# Shaping a nanobody against a bacterial GIY-YIG nuclease

The target was a bacterial GIY-YIG nuclease family protein, possibly a single domain of it, and the binder was a nanobody.

Target sequence: MDQNMLNIGGRHFYGPYSFDEWAPPAEGGIYAILTGTGLMLNSEELLYLGISRNFADGRIGRFHYAYRSWLANSEPRGNLYIAIYPMPYASELQLALEEEKLVKLINPLCNQLHSPVMRSLFR

Starting nanobody: EVQLVESGGGLVQPGGSLRLSCTTSTSIFSRLNMGWYRQAPGKQRELVASIFIDGYRAYADSMKGRFTISRDNARNTVFLEMNNLTTEDTAVYYCNAEDVTLRPDFSDYWGQGTQVTVSS

The two are predicted to dock like this:
């Protein structure tokens, strides 16, 4: 794993992994959704940051409410990667606070699109 | 607080059909993405199907073509139509609701589950 790491917001994430081929570990943490296949992935290719209780629970994928926006902003369509920062002992609050710091720092497009205000049901 | 009540489970023979229902009285139903999970003995809970507030539906690969999820916003109810059932479908089925205004994975509501048993 040490060969495949990304620096995202000062943290060493494992990956990137092809979204369709990766084998998620059964642990919680922060995940990043990326597009592009460049050797130097950066915040401009980072679409979304999220947290998970268990990367292997199937919630990171087509059941995710933001999945369609990840696809719409991938290039070519469907060219998605994932990187993970496992935090197996973190509480839900610790995960949320860490992810919030990264989202404020990087402000990925799909986090902006899916903020509660931007996804208002009042449209 | 969202409370979810499942019904429609039971005993059915292989090849049979069941329709599960999940009802809630919440005023925020129109902003809930609804889903069904299941958990067989000794296995992890797994996603079966979801229906989003815009009507988009997603299914686990093994259920595609056999199961259909739908919702009736006027009655605050989500349904799971299950056809061509096999013993592998035996599980407790759980209704799940995710409020689109909150953080996913940590802001969802769960029903108590309804047992589905497929046995000859």
């Amino acid at each position: 794993m040490d060969q495949n790491m990304l620096n995202i917001g000062g943290r060493h994430f494992y990956g990137p992994y092809s979204f369709d081929e990766w084998a998620p570990p059964a642990e919680g943490g922060i995940y990043a959704i990326l597009t592009g296949t460049g050797l130097m992935l950066n915040s401009e290719e980072l679409l979304y940051l999220g947290i998970s209780r268990n990367f292997a629970d199937g919630r990171i994928g087509r059941f995710h409410y933001a999945y369609r926006s990840w696809l719409a902003n991938s290039e070519p369509r469907g060219n998605l990667y994932i990187a993970i920062y496992p935090m197996p002992y973190a509480s839900e609050l610790q995960l949320a606070l860490e992810e919030e710091k990264l989202v404020k720092l990087i402000n990925p497009l799909c986090n902006q699109l899916h903020s509660p205000v931007m996804r208002s049901l009042f449209r | 607080e969202v409370q979810l009540v499942e019904s429609g489970g039971g005993l059915v023979q292989p090849g049979g059909s069941l329709r599960l229902s999940c009802t809630t009285s919440t005023s925020i139903f129109s902003r809930l993405n609804m889903g069904w999970y299941r958990q067989a003995p000794g296995k992890q809970r797994e996603l079966v199907a979801s229906i989003f507030i815009d009507g988009y539906r997603a299914y686990a690969d093994s259920m595609k073509g056999r199961f259909t999820i739908s919702r009736d916003n006027a009655r605050n109810t989500v349904f799971l139509e299950m056809n061509n059932l096999t013993t592998e479908d035996t599980a407790v089925y759980y209704c799940n609701a995710e409020d689109v205004t909150l953080r996913p994975d940590f802001s969802d509501y769960w029903g108590q589950g309804t047992q589905v048993t497929v046995s000859s």

Residues are numbered sequentially along each chain, without an antibody numbering scheme. Every structure here was computed, and so was every verdict on whether a change helped, hurt or preserved binding.

The site combined loops, strands and helices. The nanobody's CDR2 lay against the target's Arg62 to Tyr65 loop and helical Arg68. CDR3 reached the target's Ile51, Arg53, Glu92 and Glu99, while acidic binder residues paired with its Arg59, Arg62 and Arg68. Each mutant was built on the best design so far, called the baseline, and compared with it.

## Mutant 1: S30I/D54P

The binder's Ser30, in CDR1, had no lasting target contact, while Asp54 in CDR2 formed a salt bridge with the target's Arg68. Predicted binding was much weaker, and the model could not place the mutant confidently. Proline cannot pair with arginine and restricts the backbone, making it the likelier cause, though it was not tested alone.

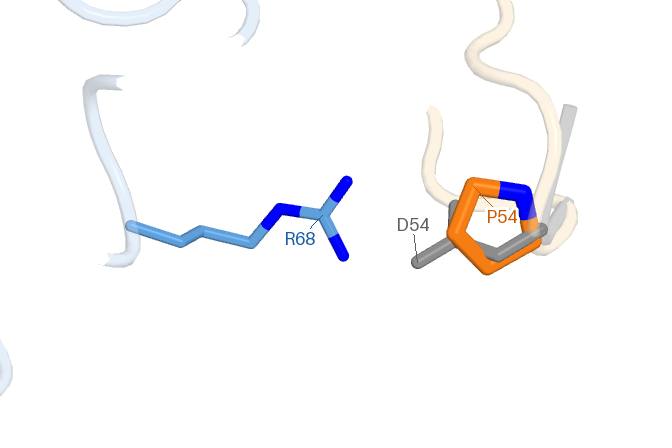
D54P overlaid on the baseline pose near Arg68, with the old side chain gray, the new one orange and target residues blue. In every panel, a dashed line is a polar contact in that particular model; the description keeps to bonds found in a majority of the models.

## Mutant 2: Y56D/F106N

The binder's Tyr56 in CDR2 rested against the target's Arg68, and Phe106 in CDR3 against its Ile51, Arg53 and Glu92. The pair was predicted to be very damaging, leaving no reliable pose. Both changes swapped a broad ring for a small polar group, probably giving up packing surface.

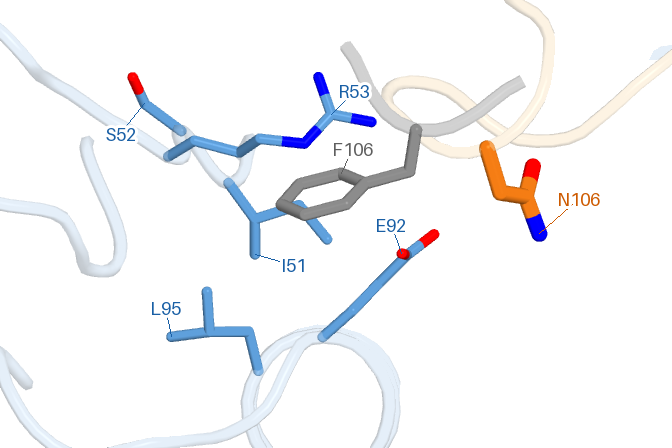
F106N overlaid on the baseline pose beside the target's Ile51, Arg53, Glu92 and Leu95.

## Mutant 3: R31F/A58V

The binder's Arg31 in CDR1 held no steady contact, and Ala58 in CDR2 touched the target's Arg62 and Phe63. The modelled interaction got stronger, and this became the baseline.

The new Phe31 met the target's Phe122, and Val58 kept alanine's partners with a larger nonpolar side chain. In CDR3, Asp99 gained a salt bridge to the target's Arg123, Pro104 reached its Arg119, and Asp105 hydrogen-bonded to its Tyr48. Extra hydrophobic contact and less positive charge near an arginine-rich surface may both have helped.

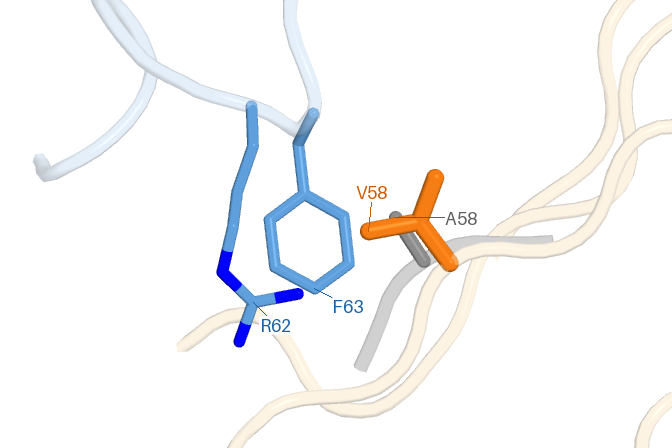
A58V beside the target's Arg62 and Phe63.

## Mutant 4: D54Y/F106K

The binder's Asp54 paired with the target's Arg68. Phe106 now lay against the target's Ile51, Ser52, Arg53, Glu92 and Leu95, with a backbone hydrogen bond to Arg53. By the model, this mutant was far less likely to bind, and its position was uncertain. Tyrosine removed a charge pair, and lysine probably suited the partly hydrophobic patch poorly, despite the nearby glutamate.

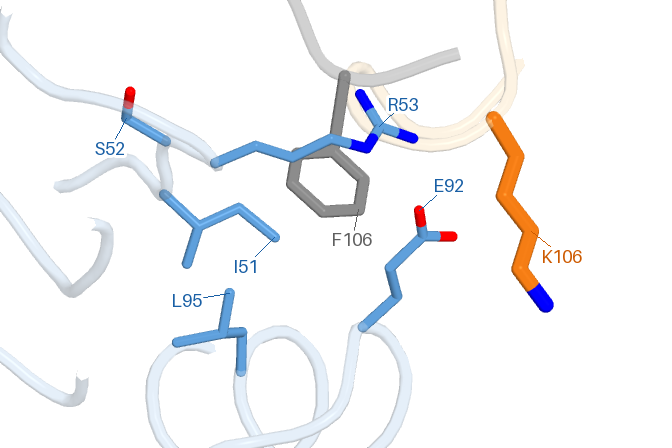
F106K overlaid on the baseline pose among the target's Ile51, Arg53, Glu92 and Leu95.

## Mutant 5: Y59D/D99F/L102S/F106L

The binder's Tyr59 and Leu102 made backbone hydrogen bonds to the target's Arg62 and Arg119, respectively. Asp99 paired with the target's Arg123, and Phe106 covered its Ile51 patch. Predicted binding was sharply reduced, with no dependable pose. The lost charge and lost ring were plausible causes, but four simultaneous changes left the blame unassigned.

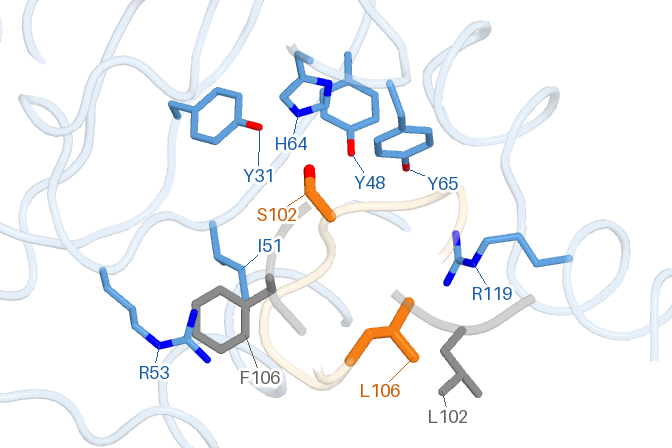
F106L and L102S overlaid on the baseline pose, with the target's Ile51, Arg53, Tyr65 and Arg119.

## Mutant 6: R103G/P104I

In CDR3, Arg103 touched the target's Ile51 and formed a salt bridge with its Glu99, while Pro104 lay against its Tyr65 and Arg119. The modelled interaction got much weaker, and no convincing complex emerged. Adding glycine while removing proline may have loosened the loop, or isoleucine may have been too bulky.

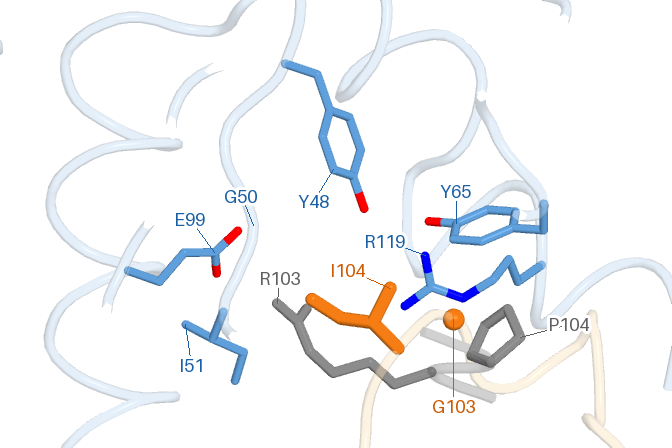
R103G and P104I overlaid on the baseline pose near the target's Ile51, Tyr65, Glu99 and Arg119.

## Mutant 7: F31Y/D99N

The binder's Phe31 touched the target's Phe122, and Asp99 paired with its Arg123. Predicted binding was weaker, so the baseline stayed.

The new Tyr31 instead packed against and hydrogen-bonded to the target's Arg123, while Asn99 found no steady partner. The binder's Thr101 lost hold of the target's Arg119 and Arg123. New contacts from Val100 to the target's Arg119 and from Arg103 to its Ala96 apparently did not compensate.

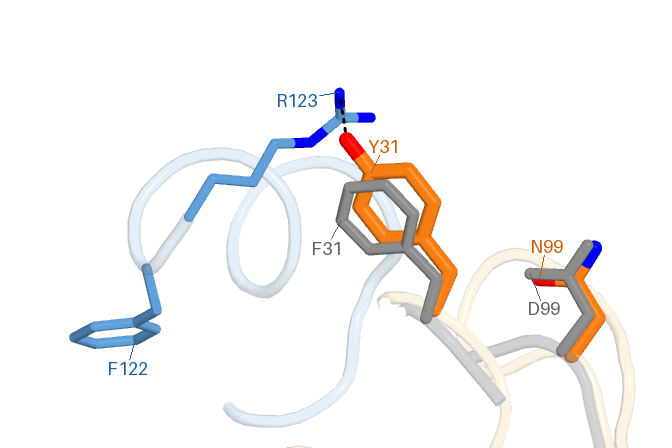
F31Y and D99N beside the target's Phe122 and Arg123.

## Mutant 8: Y56W/R103G

The binder's Tyr56 leaned on the target's Arg68, and Arg103 engaged its Ile51 and Glu99. The combination was predicted to be damaging and was dropped.

Trp56 still met the target's Arg68, but Gly103 only grazed its Arg119. The binder's Asp105 traded a hydrogen bond to the target's Tyr48 for contacts with its Ile51. Pro104 lost the target's Arg119, and Phe106 lost its backbone bond to Arg53. In this setting, CDR3 seemed to give up more than it gained, though tryptophan may also have contributed.

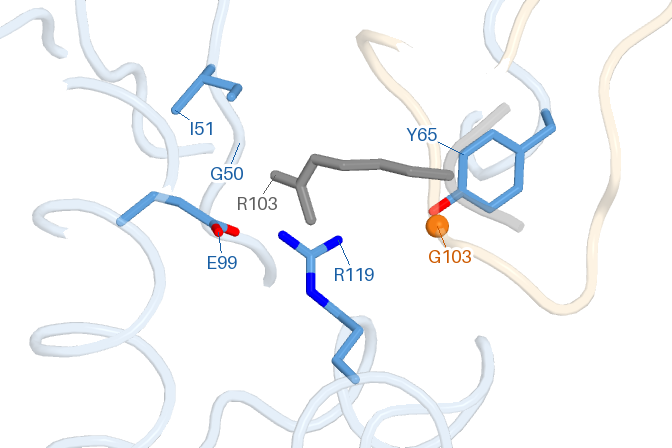
R103G with the target's Ile51, Tyr65, Glu99 and Arg119.

## Mutant 9: F52Y/P104L

The binder's Phe52 in CDR2 sat against the target's Tyr65 and Arg68, and Pro104 against its Tyr65 and Arg119. Predicted binding fell steeply, and the model settled on no clear pose. Both changes added bulk near the target's Tyr65, so crowding was one possible explanation.

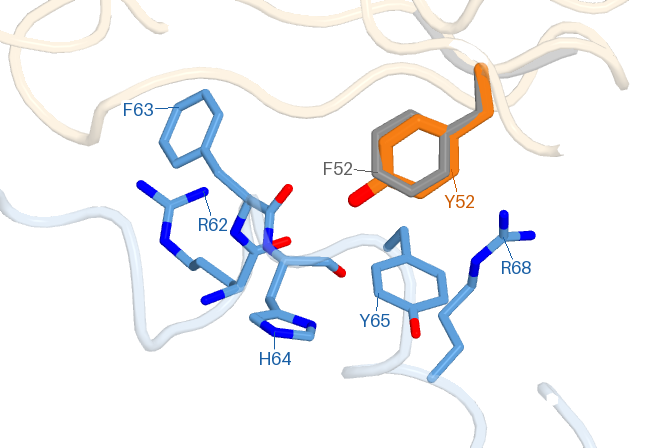
F52Y overlaid on the baseline pose beside the target's Phe63, His64, Tyr65 and Arg68.

## Mutant 10: N33H/E98L/T101Y/P104S

The binder's Asn33 in CDR1 only brushed the target's Tyr65. In CDR3, Glu98 paired with the target's Arg59, Thr101 touched its Arg119 and hydrogen-bonded to its Arg123, and Pro104 lay against its Tyr65 and Arg119. Predicted binding was improved, and all four changes entered the baseline.

His33 hydrogen-bonded to the backbone of the target's Phe63 and joined Leu98 in packing against its Tyr65, which Ser104 barely reached. Tyr101 spread across the target's His114, Met118, Arg119 and Phe122. The binder's Phe31 and Asp99 also gained contact with that Arg119. The broader packing probably outweighed the lost salt bridges to the target's Arg59 and Arg123, although no single change could be credited.

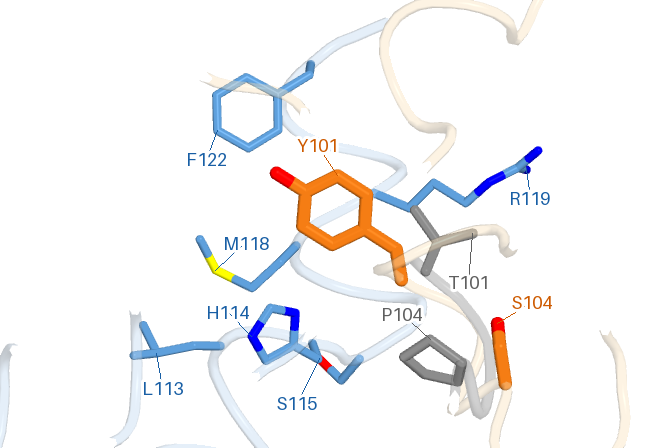
T101Y and P104S, with the earlier binder overlaid on the new pose, near the target's His114, Met118, Arg119 and Phe122.

## Mutant 11: R57T/R103G

The binder's Arg57 in CDR2 had no steady target contact, while Arg103 packed and paired with the target's Glu99. The pair was predicted to be advantageous and was carried forward.

Thr57 made no lasting contact either, but Gly103 formed a backbone-to-backbone hydrogen bond with the target's His114. Some packing was lost, including that of the binder's Phe31 on the target's Phe122. R103G had also appeared in mutants 6 and 8, so any benefit probably depended on the remodelled CDR3 or on the accompanying change. Shedding two positive charges may have helped too.

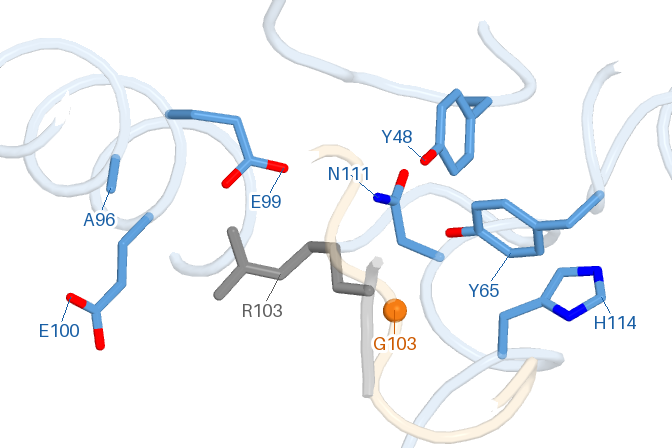
R103G with the target's Tyr65, Glu99, Asn111 and His114.

## Mutant 12: S50L/Y56F/Y59D/D105N

In CDR2, Ser50 grazed the target's Phe63, Tyr56 touched its Arg68, and Tyr59 made a backbone bond to its Arg62. Asp105 in CDR3 hydrogen-bonded to the target's Tyr31, Tyr48, His64 and Ile51 backbone. Predicted binding was far weaker, without a trustworthy pose. Asparagine replaces an accepting oxygen with a donor group and may have upset that network, though the other changes remained suspects.

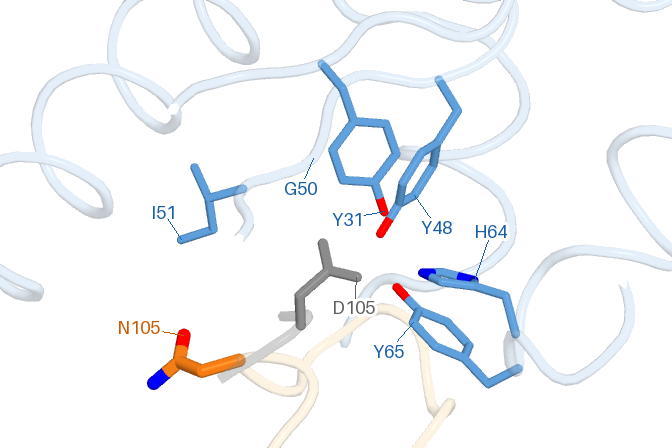
D105N overlaid on the baseline pose among the target's Tyr31, Tyr48, Ile51 and His64.

## Mutant 13: Y101T/F106I

The binder's Tyr101 covered the target's Met118, Arg119 and Phe122, and Phe106 its Ile51 patch. The model rated this mutant much less likely to bind and could not position it reliably. Threonine had served at position 101 in earlier baselines, which cast suspicion on F106I, although the remodelled loop may have come to depend on tyrosine.

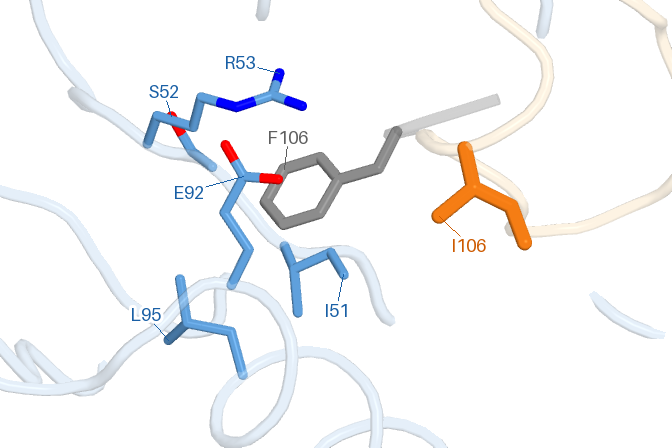
F106I overlaid on the baseline pose beside the target's Ile51, Arg53, Glu92 and Leu95.

## Mutant 14: F31Y/Y59R/Y101P/F106L

The binder's Phe31 and Tyr101 both touched the target's Arg119, Tyr59 made its backbone bond to the target's Arg62, and Phe106 lay on its Ile51 patch. The set was predicted to be severely damaging, and no pose was credible. Losing both CDR3 rings was a likely reason, and proline may also have bent the loop.

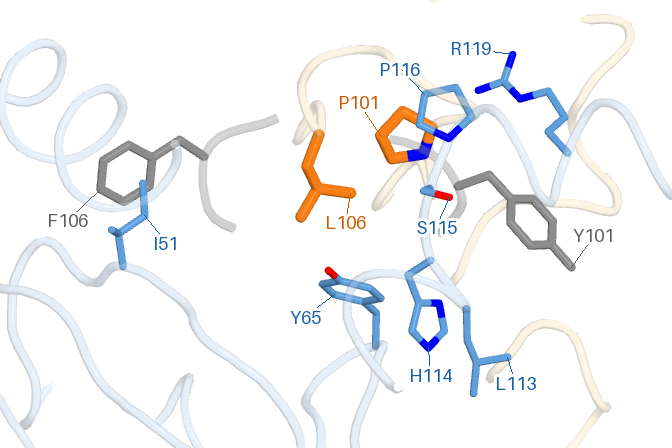
F106L and Y101P overlaid on the baseline pose near the target's Ile51, His114, Pro116 and Arg119.

## Mutant 15: F31L/V58A/Y101R/G103R

The binder's Phe31 touched the target's Arg119, Val58 its Arg62 and Phe63, and Tyr101 its Met118, Arg119 and Phe122. Gly103 bonded to the backbone of the target's His114. Predicted binding was greatly reduced.

Leu31, Arg101 and Arg103 made only glancing contacts, and Ala58 kept just the target's Phe63. The binder's Asp99 lost a salt bridge to the target's Arg119, and Val100 a backbone bond to its His114, while small gains appeared at its Arg59 and Phe63. Thinner packing and added positive charge near the target's Arg119 probably loosened this side of the interface.

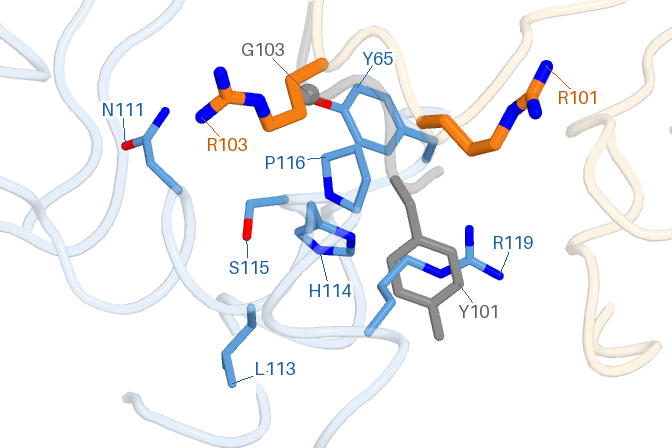
Y101R and G103R near the target's Tyr65, Asn111, His114 and Arg119.

## Mutant 16: F31M/Y101M/L102Y/F106V

The binder's Phe31 and Tyr101 lay against the target's Arg119, Leu102 skimmed its His114 and Arg119, and Phe106 covered its Ile51 patch. The modelled interaction got far weaker, with no well-defined complex. Methionine and valine are hydrophobic but lack flat faces, which suggested that shape mattered as well as greasiness.

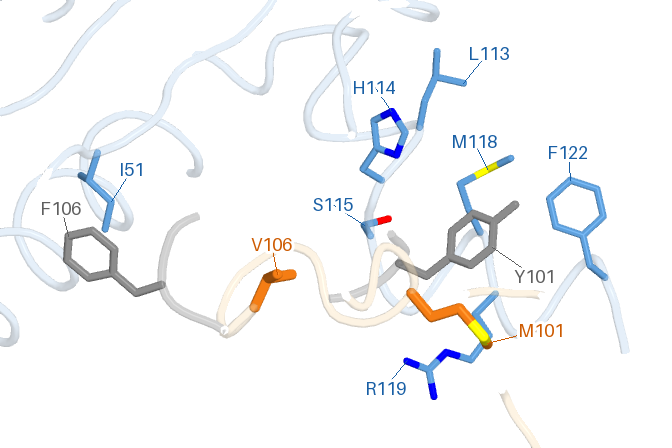
F106V and Y101M overlaid on the baseline pose, with the target's Ile51, Met118, Arg119 and Phe122.

## Mutant 17: S50F/F106V

The binder's Ser50 barely reached the target's Phe63, while Phe106 spanned its Ile51, Ser52, Arg53, Glu92 and Leu95. Predicted binding was much weaker, and the placement was again uncertain. Valine was probably too short for that patch, and phenylalanine may have crowded position 50.

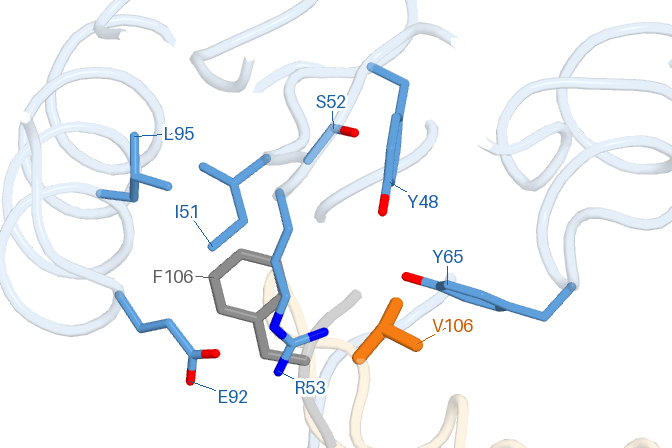
F106V overlaid on the baseline pose beside the target's Ile51, Arg53, Glu92 and Leu95.

## The best design

Mutant 11 was the best overall, carrying R31F/N33H/R57T/A58V/E98L/T101Y/R103G/P104S. Its predicted binding was far stronger than the starting nanobody's, and its interface was modelled with confidence.

Final nanobody: EVQLVESGGGLVQPGGSLRLSCTTSTSIFSFLHMGWYRQAPGKQRELVASIFIDGYTVYADSMKGRFTISRDNARNTVFLEMNNLTTEDTAVYYCNALDVYLGSDFSDYWGQGTQVTVSS

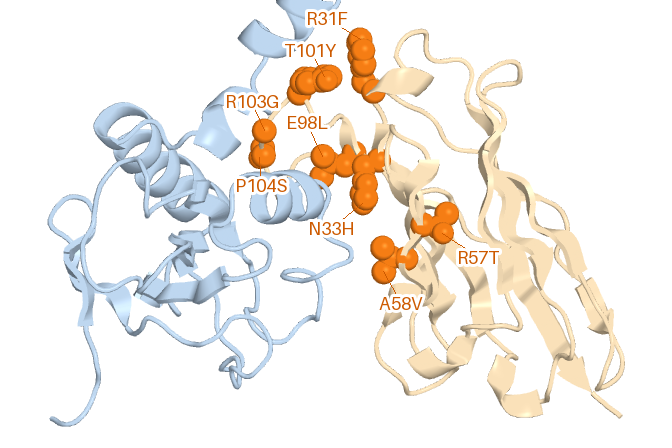
The whole final complex, with the target pale blue, the binder pale orange and side chains that differ from the start as orange spheres.

## What this target wants

The predictions favored aromatic rings at two CDR3 positions: Phe106 on the target's Ile51 to Arg53 stretch, Glu92 and Leu95, and Tyr101 on its Met118, Arg119 and Phe122. Every mutant that replaced Phe106 fared far worse, although none changed it alone. The binder's Phe31 added packing on the target's Arg119, while His33, Phe52, Leu98 and Val100 surrounded its Tyr65. Tyr56 lay on the target's Arg68, and Val58 on its Arg62 and Phe63.

The favored designs also met the target's arginines with acids. The binder's Asp54, Asp61, Asp99 and Asp108 paired with the target's Arg68, Arg62, Arg119 and Arg59, respectively, and Asp105 accepted hydrogen bonds from its Tyr31, Tyr48 and His64. In the remodelled CDR3, Gly103 bonded to the backbone of the target's His114, with a small serine following at 104.

The predictions argued against replacing those rings, neutralizing binder Asp54, Asp99 or Asp105, adding bulk at binder positions 50 or 104, and placing arginines near the target's Arg119. Because changes always came in groups, these preferences remain inferences from combinations.